The nanobody covered a stretch of helix rich in hydrophobic side chains, together with a neighbouring glutamate-bearing loop and its flanking helices, on a Bacteroidota transposase of the IS3/IS911 family. All structures and outcomes here were computed, and experiments might show different effects on binding.

Target sequence: MINFNSYNDEKKQKKIYIAFKTKVAIEASRERETLSELAKRFEIHPNQISIWKREFLDNAENAFASKNKKEDTDNQVDKLYQKIGQLEMENDFLKKSYLKIKP

Starting nanobody, numbered sequentially along the chain: QVQLVEYGGGSVQAGGYLRLSCVASGSTSSIVWMGWYRQAPGKERELVASIILDGYTNYADSVKGRFTISRDNAKNTVYLQMNSLKPEDTAVYYCAARRFANFDRRYWGQGTQVTVSS

All mutations were in the binder, and each mutant was built on the running best and compared with it.

The first mutant combined S30D in CDR1, where the serine grazed target I16, with R106I in CDR3, where the arginine formed a salt bridge with target E43. It ranked far worse, and no reliable pose emerged. Removing a partner for the glutamate may have been costly, as may placing a charge beside an isoleucine.

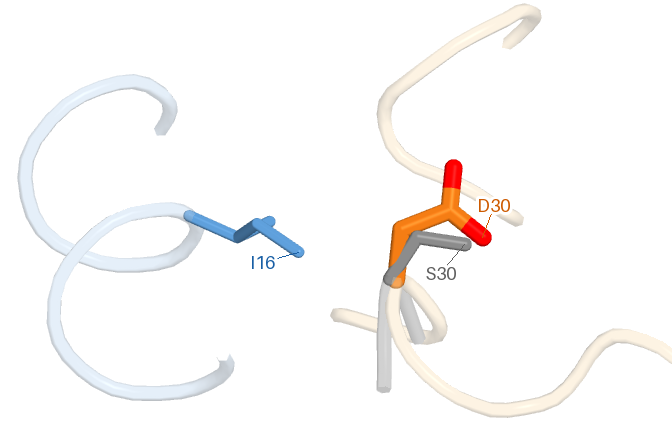
S30D is shown near target I16, with the old side chain gray, the new one orange and target residues blue. The close-ups each come from a single predicted structure, whose polar contacts are dashed; only those that persist from model to model count as bonds in the text.

Y56L replaced a CDR2 tyrosine that lay against target H45 and Q48. The modelled interaction got weaker. Leucine kept only Q48, probably because it lacked the ring's reach toward the histidine.

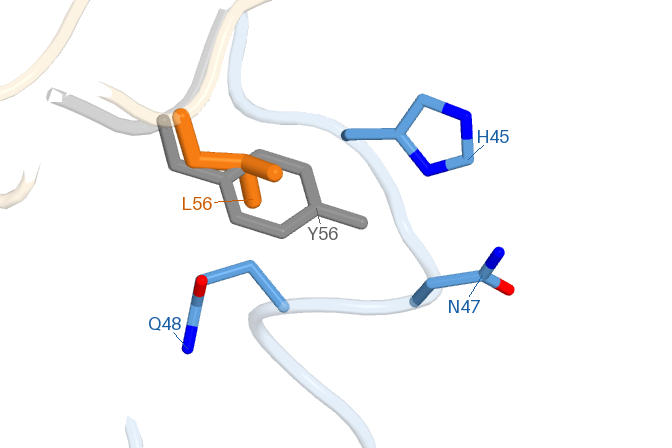
Y56L is shown with target H45, N47 and Q48.

Next came S50H and F100W. In CDR2, S50 hydrogen-bonded to the backbone of target E43, while F100 in CDR3 rested on target I16, A19, F20 and K23. The calculation strongly disfavored the pair and could not place the binder with confidence. Both replacements were larger, so either might have crowded the interface.

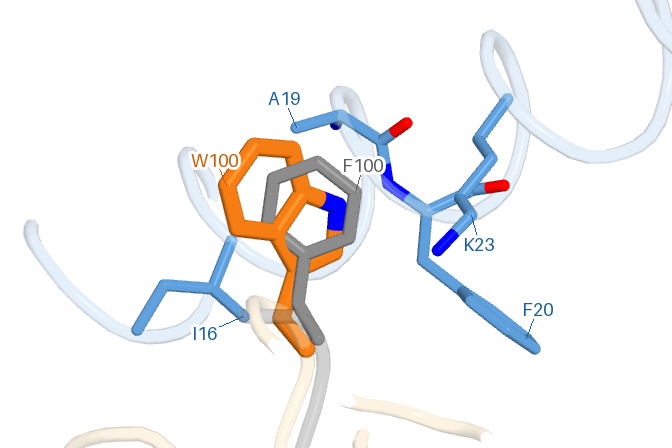
F100W is shown with target I16, A19, F20 and K23.

S30G removed the serine near target I16, and V32L enlarged a CDR1 valine that sat on target Y17 and F20. This mutant ranked much worse. G30 made no consistent contact, and L32 still met both rings. Binder D54 lost target Y17 and binder L53 lost target Q13, while binder Y56 gained contacts with target N47, Q48 and I51. The longer leucine may have nudged CDR2 out of place, although it was never tried alone.

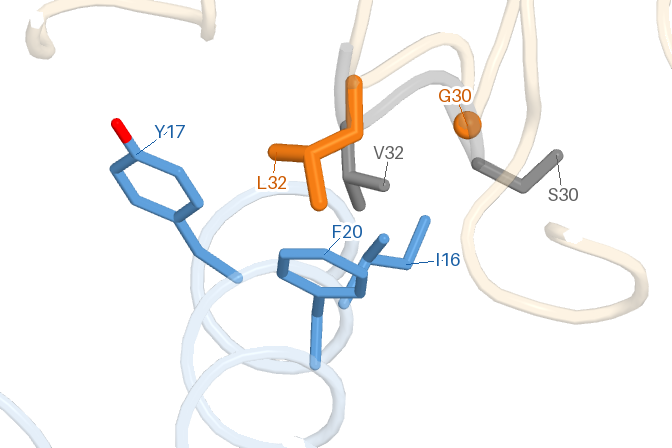
V32L and S30G are shown with target I16, Y17 and F20.

D54N altered a CDR2 aspartate that touched and hydrogen-bonded to target Y17, and F103R altered a CDR3 phenylalanine lying on target F20 and F42. Together they were computed to be highly unfavorable, with no dependable pose. A charged side chain against two phenylalanines seemed the likelier problem, since asparagine can still form hydrogen bonds.

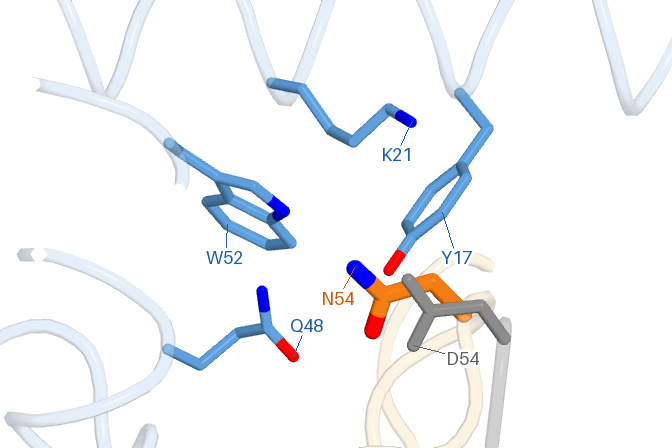
D54N is shown with target Y17, K21, Q48 and W52, the mutant laid onto the earlier design's pose.

F103I changed that same contact with target F20 and F42 on its own. The modelled interaction became much weaker. Isoleucine still reached both rings, and binder R98 now leaned on target F42 too, so no lost contact explained the drop. The site probably needed a flat aromatic face as well as hydrophobicity.

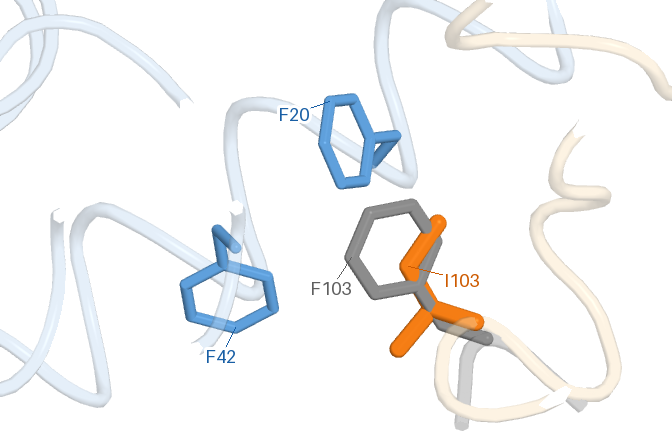
F103I is shown with target F20 and F42.

I52L rearranged a CDR2 side chain that touched target I44, Q48 and W52. The calculation favored it, and it became the running best. Leucine retained I44 and W52 but not, in this model, Q48. The contacts did not account for the gain, though branching farther from the backbone may have fitted this hydrophobic patch more comfortably.

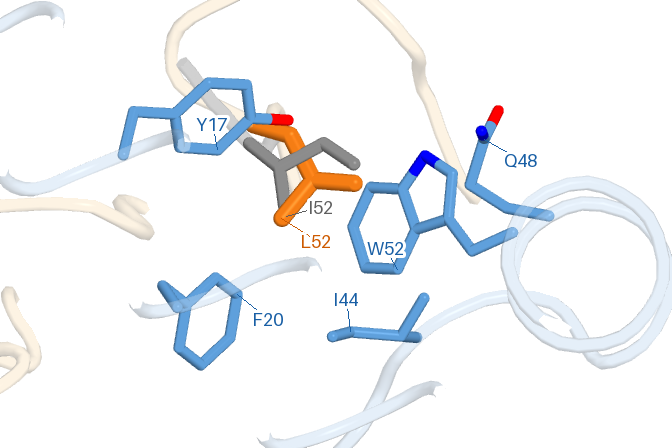
I52L is shown with target Y17, F20, I44, Q48 and W52.

D54Y, at the hydrogen bond to target Y17, was paired with R98K in CDR3, whose arginine bound the backbone of target F42 and formed a salt bridge with target E43. The result ranked far worse, and its pose was uncertain. Lysine kept the charge but might not have bridged two acceptors as arginine could, and the bulky tyrosine was also a suspect.

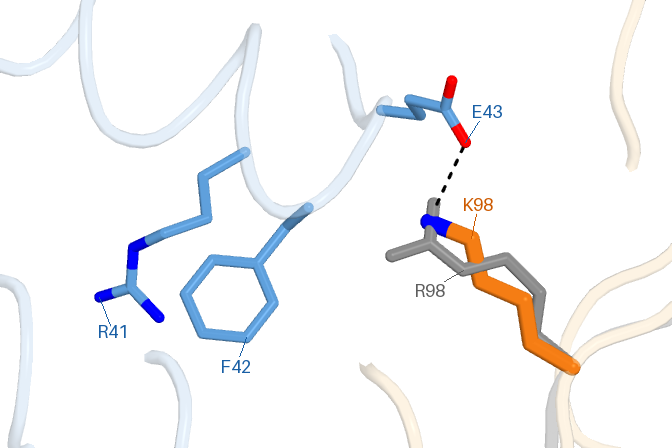
R98K is shown with target R41, F42 and E43.

D54S shortened the aspartate that met target Y17. This was computed to be unfavorable. Serine preserved both the contact and the hydrogen bond, leaving the loss unexplained, although its small neutral hydroxyl may have offered the tyrosine less.

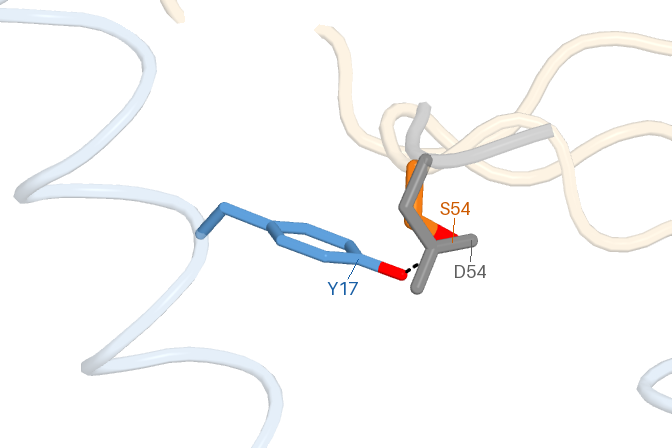
D54S is shown with target Y17.

L52Y changed the leucine on target I44 and W52, and F100R changed the ring on target I16, A19, F20 and K23. The calculation heavily disfavored this mutant and settled on no trustworthy pose. Tyrosine may have been too large for its site, while arginine would have put a positive charge on a mostly nonpolar surface beside a lysine.

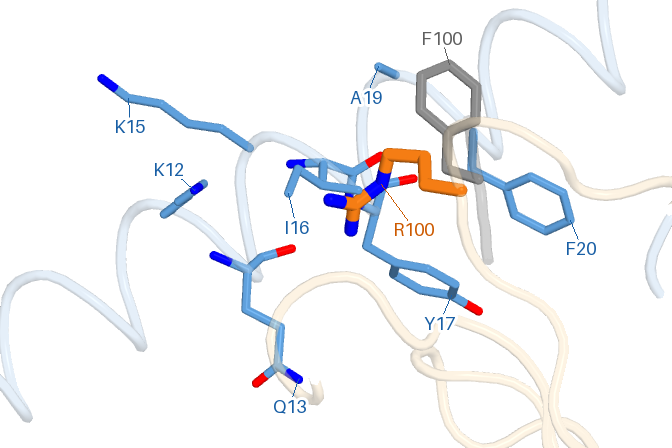
F100R is shown with target K12, Q13, K15, I16, Y17, A19 and F20, the mutant laid onto the earlier design's pose.

S30G, at a serine now resting on target I16, was tried with F103Y, at the ring on target F20 and F42. The modelled interaction got stronger, and both mutations were carried forward. Y103 kept both aromatic contacts and added a hydrogen bond to the backbone of target F42, while G30 only skimmed I16. Binder Y37 lost its packing against target E43, and binder S50 its hydrogen bond there. An intact ring with an added polar anchor was a plausible source of the gain, but the glycine may have contributed. Its acceptance here also pointed to V32L as the earlier liability.

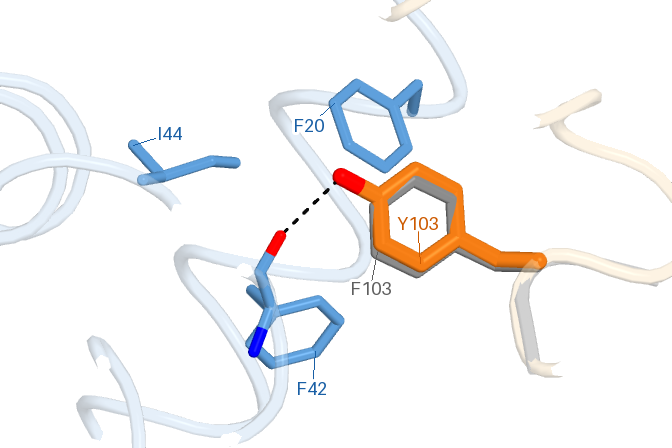
F103Y is shown with target F20, F42 and I44.

S29L enlarged a CDR1 serine that brushed target K12, Q13 and I16, and Y56G removed a ring that by then touched only target Q48. The pair ranked better and joined the running best. L29 settled against all three helix residues, whereas G56 hardly reached Q48. The backbones of binder G30 and I31 gained hydrogen bonds to target Q13, and S50 recovered its bond to target E43, although binder R98 lost its bond to target F42. Leucine may have seated CDR1 more closely on the helix. Since Y56L had ranked worse, glycine might have helped through flexibility or simply been outweighed by a gain at position 29.

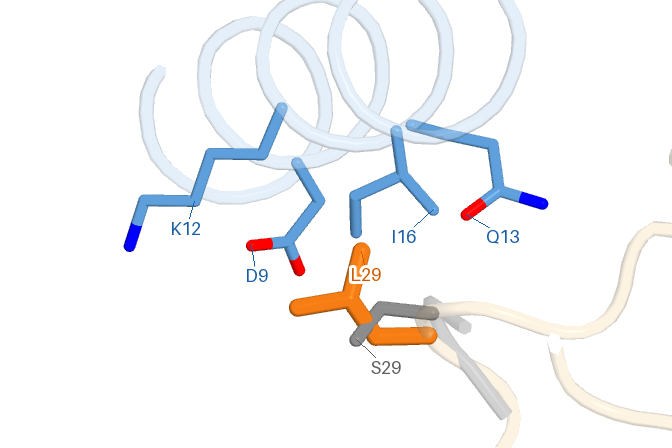
S29L is shown with target D9, K12, Q13 and I16.

L29K replaced the leucine on target K12, Q13 and I16, while F100L replaced the ring spanning target I16, A19, F20 and K23. The modelled interaction weakened. K29 left its patch to form a salt bridge with target D9, and L100 fell short of K23. Both CDR1 backbone bonds to target Q13 disappeared, as did the contact of binder L52 with target Q48, though R98 regained its bond to target F42. An exposed salt bridge was probably poor compensation for the lost packing and hydrogen bonds.

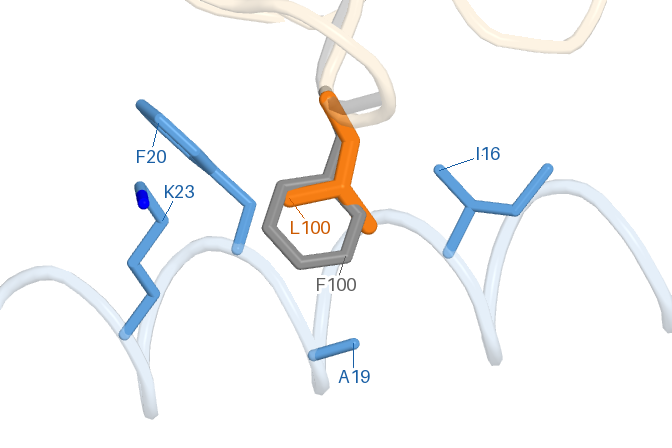
F100L is shown with target I16, A19, F20 and K23.

L53I altered a CDR2 leucine on target Q13 and Y17, and F100M again replaced the ring on target I16, A19, F20 and K23. The ranking was essentially unchanged, and neither was kept. I53 held the same partners, and M100 held all but K23. That lysine contact therefore looked dispensable, which suggested that L29K had been the larger problem in the previous mutant.

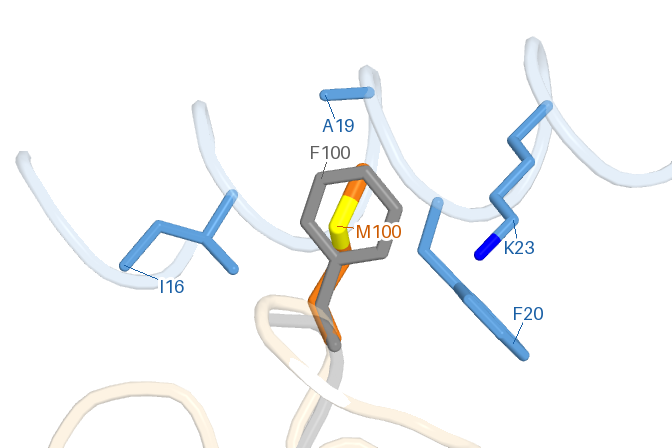
F100M is shown with target I16, A19, F20 and K23.

D54Y alone replaced the aspartate hydrogen-bonded to target Y17. The calculation found little difference, so the aspartate stayed. Y54 gave up the hydrogen bond but lay against target K14 and Y17. Binder L52 also reached target Y17 and F20, and binder R98 bonded to the backbone of target R41. Extra packing apparently offset the lost bond. This tolerance cast suspicion on R98K in the earlier pair, albeit in a different background.

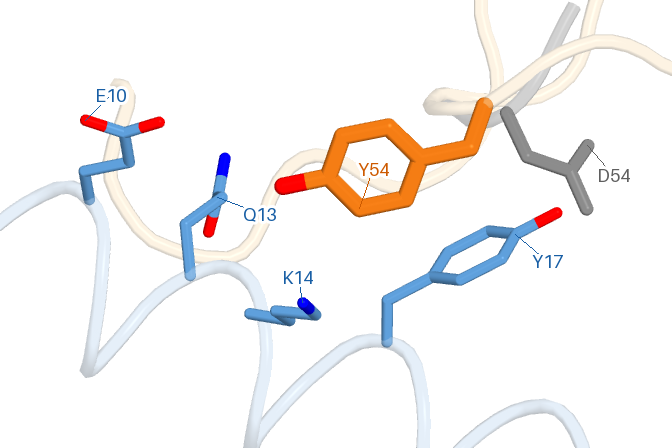
D54Y is shown with target E10, Q13, K14 and Y17, the old binder laid onto the new pose.

W33G removed a CDR1 tryptophan that covered target E43 and hydrogen-bonded to its backbone, while N58F enlarged a CDR2 asparagine on target I44 and H45. The outcome was computed to be very unfavorable. The pose shifted, G33 made no lasting contact, and binder L52 lost target Q48. F58 spread over target A39, E43, I44 and H45, but its wider reach probably could not replace the tryptophan's hold on the loop.

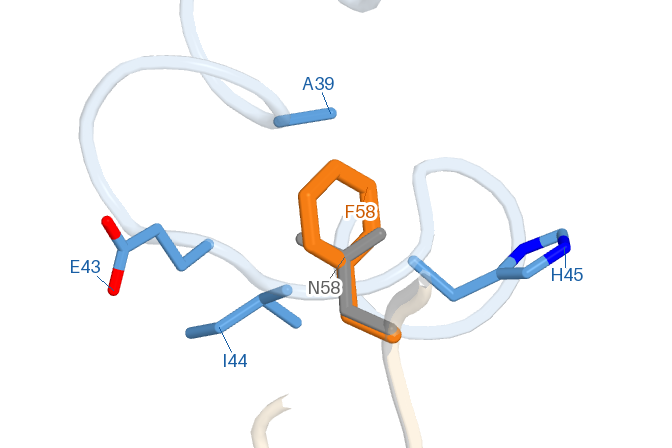
N58F is shown with target A39, E43, I44 and H45, the old binder laid onto the new pose.

L52N put a polar side chain in place of the leucine on target I44, Q48 and W52, and F100W enlarged the ring on target I16, A19, F20 and K23. This ranked far worse. N52 kept only I44, whereas W100 retained all four partners and binder R98 regained its bond to target F42. Lost hydrophobic packing at position 52 was the more visible cause, but both mutants containing F100W had fared badly, so its bulk remained suspect.

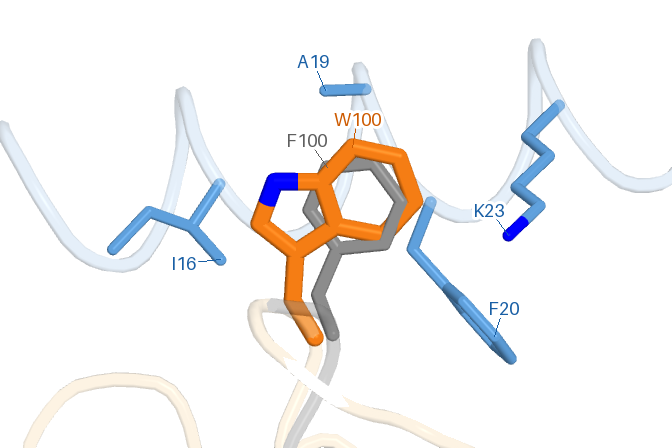
F100W is shown with target I16, A19, F20 and K23.

The best design overall carried S29L, S30G, I52L, Y56G and F103Y. It ranked far better than the start, and its interface was predicted with confidence.

Final nanobody: QVQLVEYGGGSVQAGGYLRLSCVASGSTLGIVWMGWYRQAPGKERELVASILLDGGTNYADSVKGRFTISRDNAKNTVYLQMNSLKPEDTAVYYCAARRFANYDRRYWGQGTQVTVSS

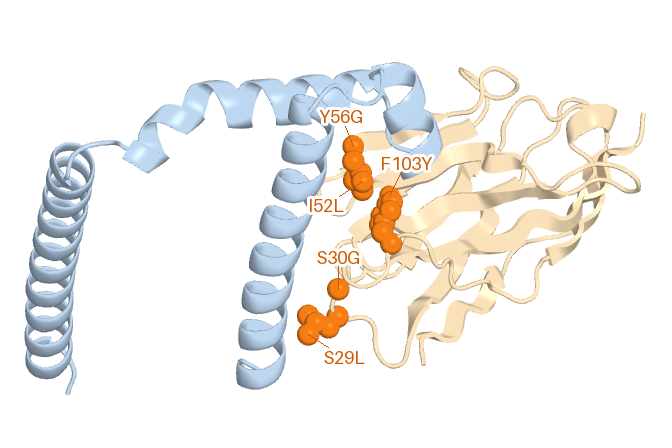
The whole final complex is shown, with the target pale blue, the binder pale orange and side chains that differ from the start as orange spheres.

The predictions favored hydrophobic side chains of well-matched shape around target I16, Y17, F20, F42, I44 and W52. The clearest preferences were leucine over isoleucine at binder position 52 and an aromatic ring at 103, where the best design's tyrosine also bonded to the target backbone. Paired mutations supported leucine at 29, valine at 32 and phenylalanine or methionine at 100. Position 54 accepted aspartate or tyrosine against target Y17 more readily than serine.

Target E43 was the polar centre, held by binder W33, Y37, L47, S50, R98 and R106, and every mutant that altered one of these ranked far worse, though always alongside a second mutation. The predictions thus favored preserving that network and the CDR1 backbone bonds to target Q13. They argued against charged or polar replacements on the hydrophobic patches and, less certainly, against extra bulk at binder positions 32, 50, 52 and 100.